Side-chain replacements in a minibinder against UPF0147 protein Nmar_0307

The target was UPF0147 protein Nmar_0307: MADEQQNKESMKEAIETLNQIIGSNSTPKTIKKSITDLIADLNNEEYSLSVRAANTISLLDDVTQDPNMPSYVRTQLWQAVSKLESIRE

The starting minibinder was: MRRRRRRLLREIAEKLEIFERVYRRRAPGDPDLRRAMRTLEDLVRHGGDRLSERTLRRIAAFLAEALRR

Here is the predicted structure of the unmutated complex.
Amino acid sequence: MADEQQNKESMKEAIETLNQIIGSNSTPKTIKKSITDLIADLNNEEYSLSVRAANTISLLDDVTQDPNMPSYVRTQLWQAVSKLESIRE
Amino acid sequence: MRRRRRRLLREIAEKLEIFERVYRRRAPGDPDLRRAMRTLEDLVRHGGDRLSERTLRRIAAFLAEALRR
């Protein structure tokens, strides 16, 4: 409970980073679609923040291995992963 | 686990330092890679202790590949 505000802020920051990626012309369309779906999942209040974060981290691991991804986009995804990994029960 | 994590973080920091010295001097022509390296330096400095060992291994592999010519 004491960390709920911190978790909410970390989730907000992760979503902001993901939105920056989909707003960039340098991000391939297939990656934009994958990230858009992930943002929808992160906003699904059916699950707790920690569950949403854990699921998205797992999916982002697959996304970040795409060889066609620009290097900067890949590092932005790792920034989002860092925010999500800070979210605790 | 903590020993492997600290080794990975040290490896990443060393590769970033090499990139800063060598890449800035010789080959400034890849702005995407330069932005990526600056972003990674900031991420490791401020968020490295939060990243999982798996993510750290991905970062280290990326840096190793980027240092190859």
């Amino acid at each position: 409970m004491a960390d709920e505000q911190q978790n909410k802020e970390s989730m907000k920051e992760a979503i902001e980073t993901l939105n920056q990626i989909i707003g960039s012309n340098s991000t391939p369309k297939t990656i934009k679609k994958s990230i858009t779906d992930l943002i929808a999942d992160l906003n699904n209040e059916e699950y707790s923040l920690s569950v949403r974060a854990a699921n998205t981290i797992s999916l982002l691991d697959d996304v970040t291995q795409d060889p066609n991804m620009p290097s900067y986009v890949r590092t932005q995804l790792w920034q989002a992963v860092s925010k999500l990994e800070s979210i605790r029960e | 686990m903590r020993r492997r994590r600290r080794r990975l973080l040290r490896e990443i920091a060393e590769k970033l330092e090499i990139f800063e010295r060598v890449y800035r001097r010789r080959a400034p022509g890849d702005p995407d890679l330069r932005r990526a390296m600056r972003t990674l330096e900031d991420l490791v400095r401020h968020g490295g202790d939060r990243l999982s060992e798996r993510t750290l291994r991905r970062i280290a592999a990326f840096l190793a590949e980027a240092l190859r010519r």

All structures and binding effects described here were computed, and none were measured.

1. Model output for L33A+A36I+L51V+R58V showed greatly impaired binding, so the starting sequence remained the working design. Binder R58 had formed a salt bridge with target D61 and lain against Q65 and W78, which a short, uncharged valine could hardly reproduce. Binder A36 and, marginally, L33 had met target S71, while binder L51 had rested on target S82. The variant could not be placed reliably, leaving its contacts unknown.

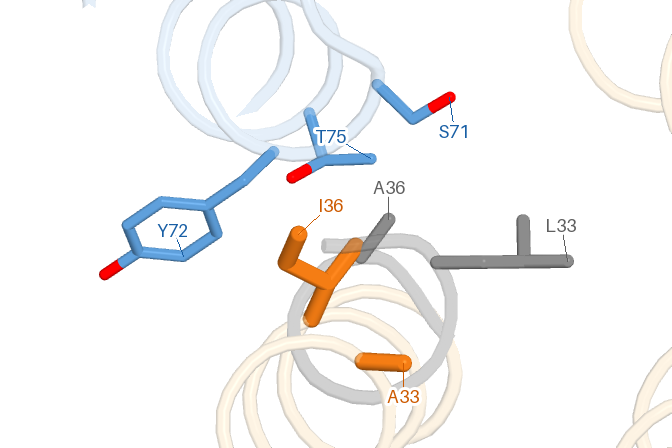
A36I and L33A laid onto the earlier pose near target S71, Y72 and T75, with old side chains gray, new ones orange and target residues blue. Only one of the repeated predictions is pictured each time, with dashes for its possible hydrogen bonds; the text follows the consensus of the predictions, so the two can differ.

2. The D32G+L33F+A36S+G47W variant was predicted to be a far weaker binder and was dropped. Binder D32 had hydrogen-bonded to the backbone of target S71 and Y72, and glycine has no side chain to offer there. Large rings also arrived at binder positions 33 and 47, which had only grazed the target. Lost bonds or crowding may have mattered, but no dependable pose emerged.

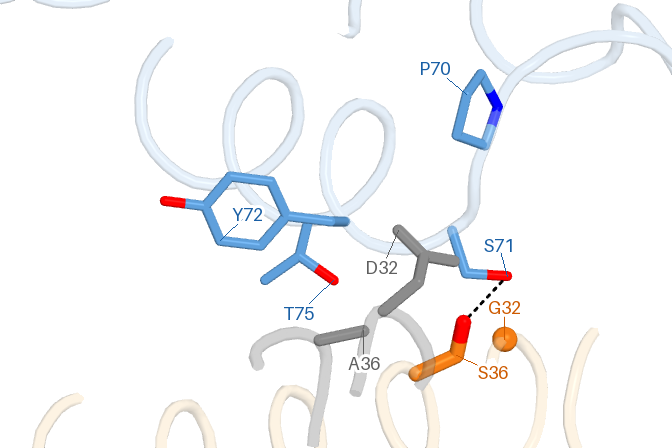
A36S and D32G near target P70, S71, Y72 and T75.

3. Modeling suggested that, upon D32A+A36P+L43I+I59A, the binder lost much of its affinity, and the working design stayed unchanged. Binder L43 and I59 had both pressed against target W78, so reshaping one and shortening the other plausibly loosened the fit around that ring. Alanine also removed the binder's D32 carboxylate, and proline risked distorting its second helix. The variant's placement was uncertain.

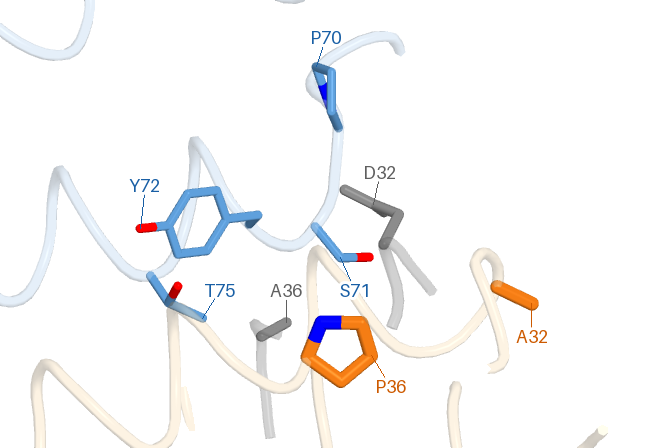
D32A and A36P laid onto the earlier pose near target P70, S71, Y72 and T75.

4. R50K+S52N+I59Y+F62M appeared highly detrimental to predicted binding and was discarded. Binder F62 had spanned target S71, R74 and W78, and binder S52 had hydrogen-bonded to target E85. Methionine lacks a flat aromatic face, and tyrosine may have been too bulky for binder position 59, though there was no trustworthy pose to check either idea against.

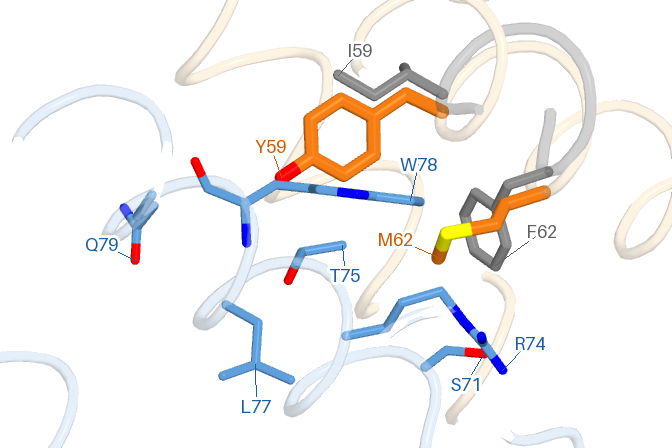
F62M and I59Y laid onto the earlier pose near target S71, R74 and W78.

5. For A36G+G47A+R50V+L67R, the model reported severely impaired binding, and the set was not kept. Binder A36 had touched target S71, and binder R50 target S86, but the variant had no well-defined pose. Glycine tends to loosen helices, and a charge replacing binder L67, which had no lasting target contact, might have disturbed the binder's own fold.

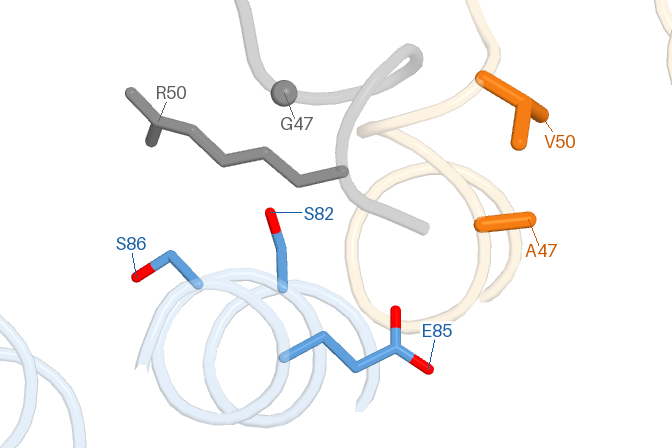
R50V and G47A laid onto the earlier pose near target S82, E85 and S86.

6. The A13R+V22Q+R34E+E41A variant was predicted to be a stronger binder and became the working design. These positions, in the binder's first and second helices, made no persistent target contact before or after, so contacts did not explain the gain. An indirect effect on helix stability or charge distribution was possible.

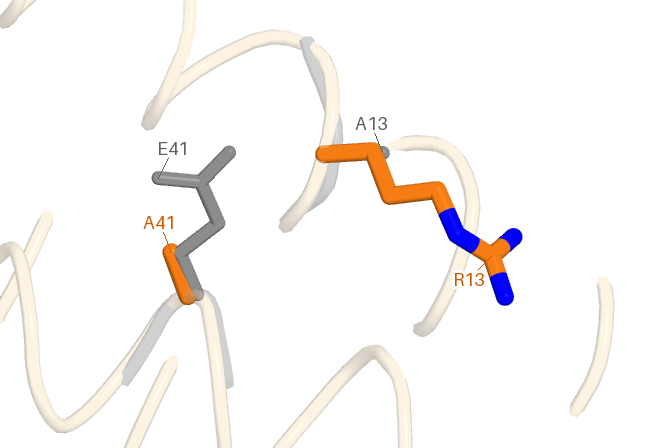
A13R and E41A, with no target residue near enough to draw.

7. Modeling indicated that, with E20D+A36G+R50V, the binder lost affinity, so none was carried forward. Binder V50 settled against target S82 and S86, where arginine had by now only brushed E85 and S86, and binder L40 gained contact with target T75. However, glycine at binder position 36 only skimmed target S71, against which alanine had fitted. Binder position 20 stayed off the interface. Glycine and aspartate both favor helices less than the residues they replaced, which may have contributed.

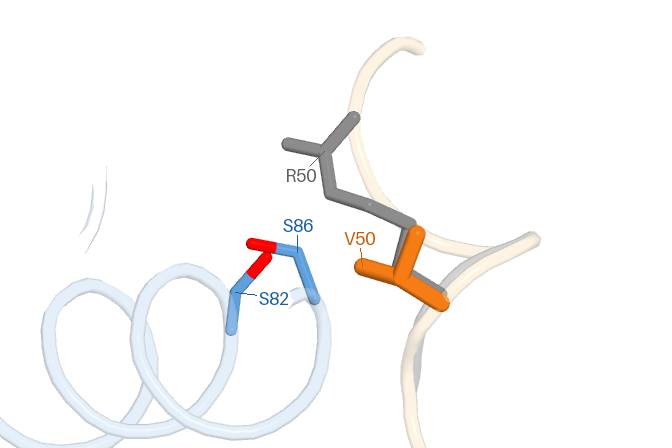
R50V near target S82 and S86.

8. G47A+R50V+A64D appeared beneficial to predicted binding and joined the working design. Binder V50 lay against target E85 and S86, firming up arginine's faint contact. Binder A47, like the glycine before it, hardly reached target S82, and D64 made no lasting contact. Closer packing and a steadier second helix were plausible reasons. Yet R50V had also featured in the losses of trials 5 and 7, and G47A in trial 5, so neither guaranteed a gain.

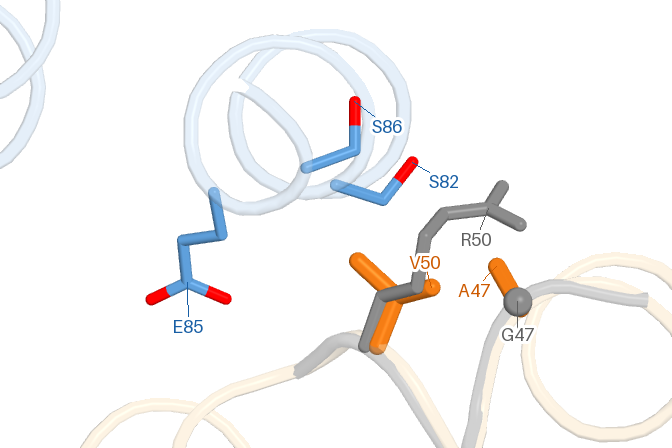
R50V and G47A near target S82, E85 and S86.

9. Model output for E20D+A36G+V44I showed essentially unaltered binding, and the trial 8 design was retained. Binder position 36 traded packing against target S71 and Y72 for a backbone hydrogen bond to target T75, which binder L40 now touched as well. Binder positions 20 and 44 remained out of steady contact. The gains may have offset the missing methyl group.

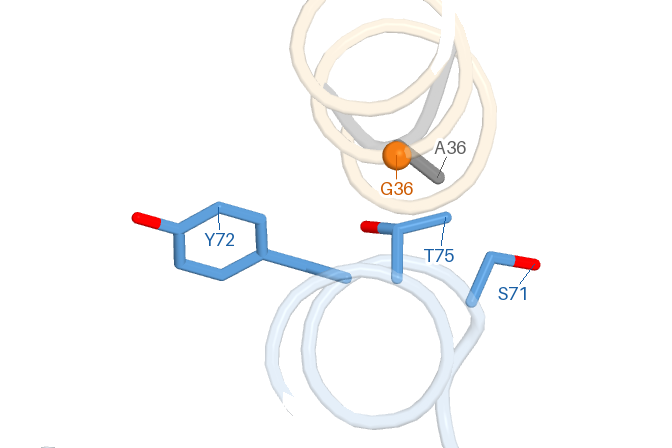
A36G near target S71, Y72 and T75.

10. The L43E+R54I+R58I variant was computed to be a much weaker binder, without a reliable pose, and was set aside. Binder L43 had covered target W78 and Q79, where a carboxylate would probably be costly to bury. Isoleucine could supply neither binder R58's salt bridge to target D61 nor its hydrogen bond to target Q65. Binder R54 had only a glancing contact with D61 to lose.

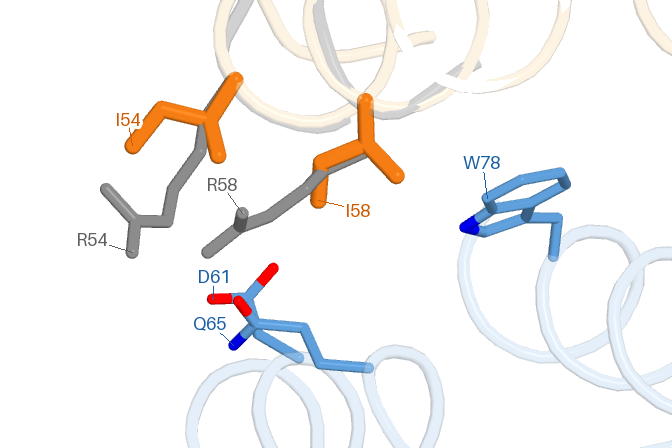
R58I and R54I laid onto the earlier pose near target D61, Q65 and W78.

11. Modeling suggested that T39V+V50Q+R58I+F62R cost the binder a great deal of affinity, and the set was rejected. Binder T39 had sat among target Y72, T75 and Q79, and binder V50 against target E85 and S86. The new contacts could not be established, but the binder's R58 charge was gone again, and arginine at its position 62 might have repelled target R74.

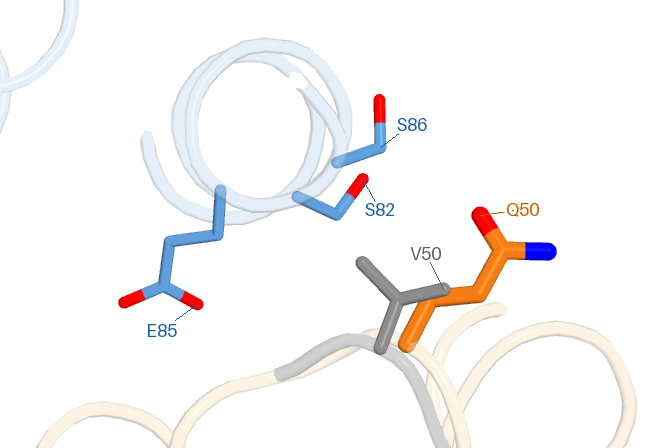
V50Q laid onto the earlier pose near target S82, E85 and S86.

12. T39M+S52K+R58K appeared detrimental to modeled binding and was not adopted. Binder M39 kept threonine's contacts and added target Q76. Binder K52 retained the backbone hydrogen bond to target E85 but lost serine's side-chain bond and brought a positive charge near target R88. Binder K58 preserved the salt bridge with target D61 yet lost Q65, suggesting that charge alone did not reproduce arginine's role.

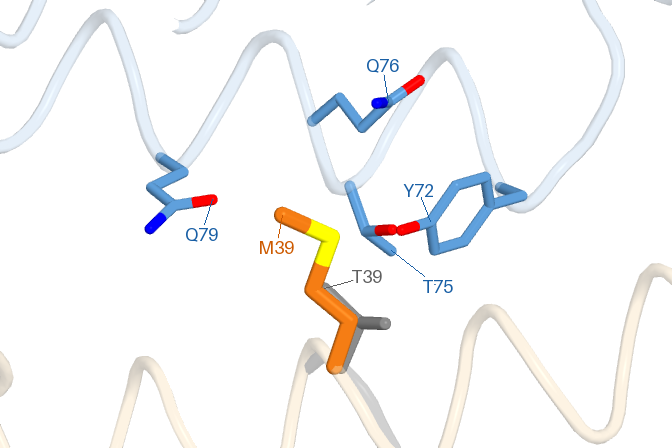
T39M near target Y72, T75, Q76 and Q79.

13. For R35F+L40H+R54V+F62E, the model returned sharply impaired binding, and the working design stood. The binder adopted a different pose: its position 35 left target Y72 for K12, I15 and E16, while its positions 40 and 62 left target W78 for the vicinity of N43. Making two hydrophobic partners of the tryptophan polar probably undermined the original site.

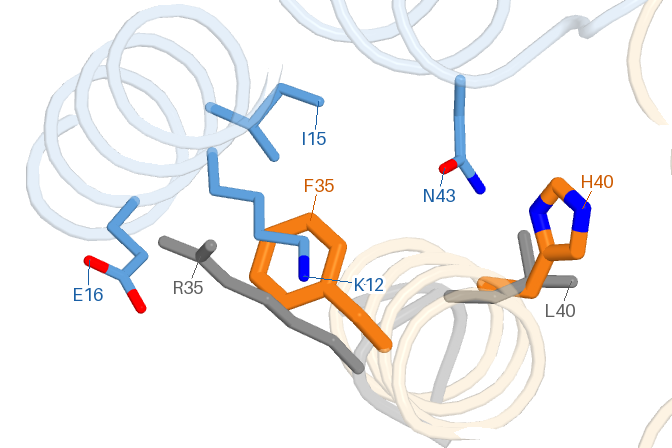
R35F and L40H near target K12, I15, E16 and N43, with the old binder laid onto the new pose.

14. The D32M+R35S+L40M+I59A variant was predicted to bind far more weakly and went no further. Binder D32 and R35 had held target Y72 through hydrogen bonds, while binder L40 and I59 had touched target W78. Methionine could not stand in for a carboxylate, and serine and alanine had less reach, so both patches may have suffered. No convincing pose was found.

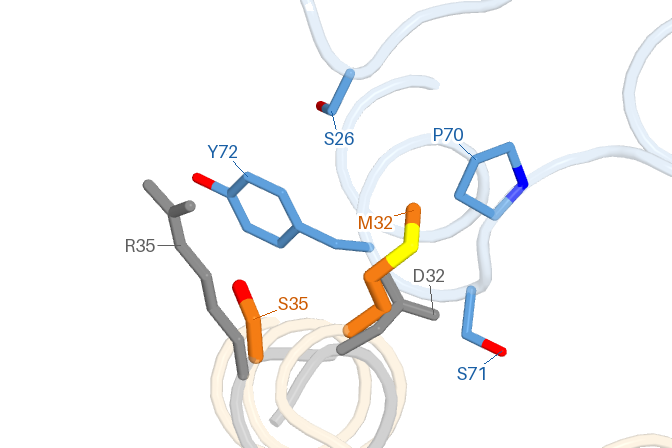
D32M and R35S laid onto the earlier pose near target P70, S71 and Y72.

15. According to the modeling, affinity fell steeply upon L33A+L40F+R58K, which was also discarded. Binder L33 had scarcely met target S71, but may have supported the binder's fold, and phenylalanine at binder position 40 may have crowded target W78. The pose was unresolved. Since R58K had allowed a defined complex in trial 12, the other replacements probably contributed.

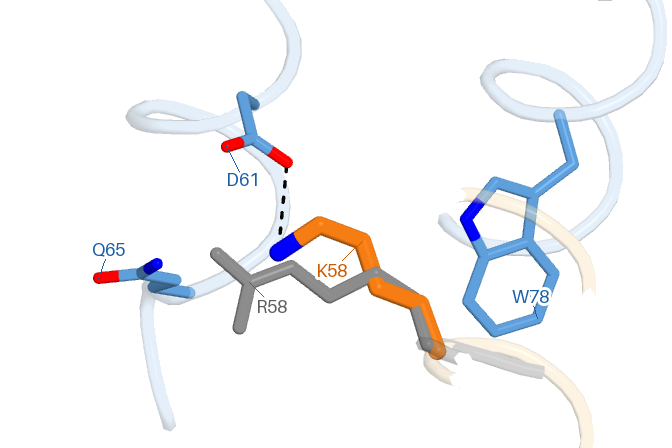
R58K near target D61, Q65 and W78.

16. L51M+S52F+R58P+I59R appeared very damaging to predicted binding and was left behind. Phenylalanine removed the hydroxyl that the binder's loop had offered target E85. In the binder's third helix, proline removed the partner of target D61 and threatened the backbone, while arginine put a charge where isoleucine had met target W78. Without a credible pose, these remained possible causes only.

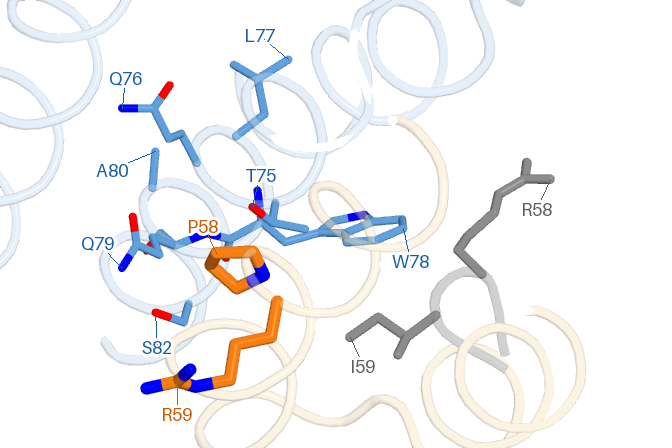
R58P and I59R laid onto the earlier pose near target T75, W78, Q79 and S82.

17. Model output for D32E+R58P+F62T showed heavily impaired binding, leaving the working design in place. Binder E32 still hydrogen-bonded to the backbone of target S71, but no longer to Y72. Binder P58 lost target D61 and Q65 and only grazed W78, while binder T62 kept target W78 but lost S71 and R74. Thinner contacts at all three positions likely added up.

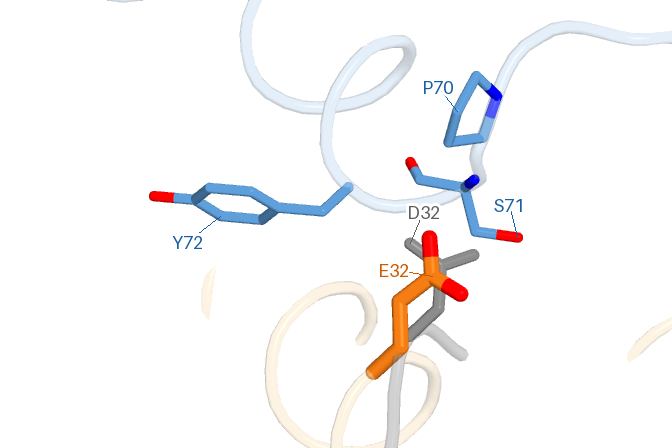
D32E near target P70, S71 and Y72.

18. The L43M+A47E+L51D+R58A variant was modeled as a far weaker binder and was not retained. Binder M43 maintained leucine's contacts, but binder A58 kept only target W78, and binder E47 and D51 were out of touch with target S82. Binder V50 also came away from target E85 and S86. Repulsion between the new carboxylates and target E85 may have compounded the loss of the salt bridge.

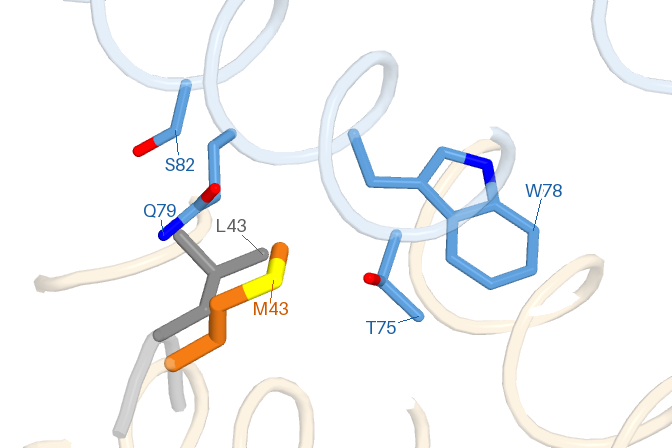
L43M near target T75, W78, Q79 and S82.

The best design overall came from trial 8 and carried A13R+V22Q+R34E+E41A+G47A+R50V+A64D. It was predicted to bind far better than the start, through a confidently modeled interface.

Its sequence was: MRRRRRRLLREIREKLEIFERQYRRRAPGDPDLERAMRTLADLVRHAGDVLSERTLRRIAAFLDEALRR

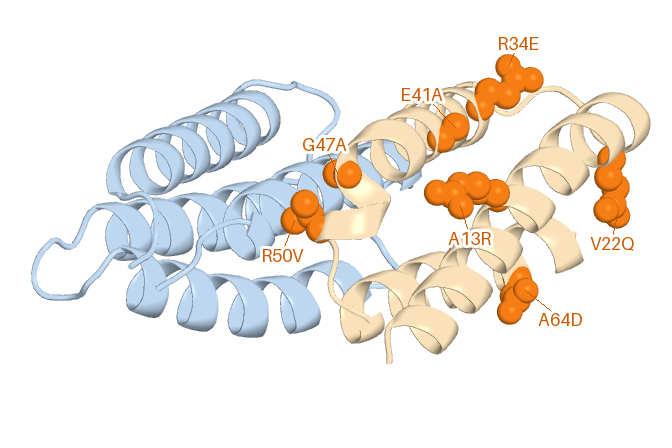
The final complex, with the target pale blue, the binder pale orange and side chains differing from the start as orange spheres.

The predictions favored a binder that surrounded target W78 with hydrophobic side chains: aliphatic L40, L43 and I59, and aromatic F62. Polar contacts bordered this patch. Arginine at binder position 58 engaged target D61 and Q65, aspartate at 32 bonded to the backbone of target S71 and Y72, arginine at 35 bonded to target Y72, and small hydroxyl residues at 52 and 55 met target E85. Binder A36, T39, V50 and L51 completed the packing with uncharged side chains.

The predicted gains came from replacements at the rim or away from the interface, with the central residues left intact. The models disfavored sets that put charges in place of the hydrophobic partners of target W78, prolines in the binder's helices, acids at its positions 47 and 51, or any of the tested substitutes at its D32, R58 or F62. Because every trial combined several replacements, these preferences applied to combinations, and the share of any one residue remained an inference.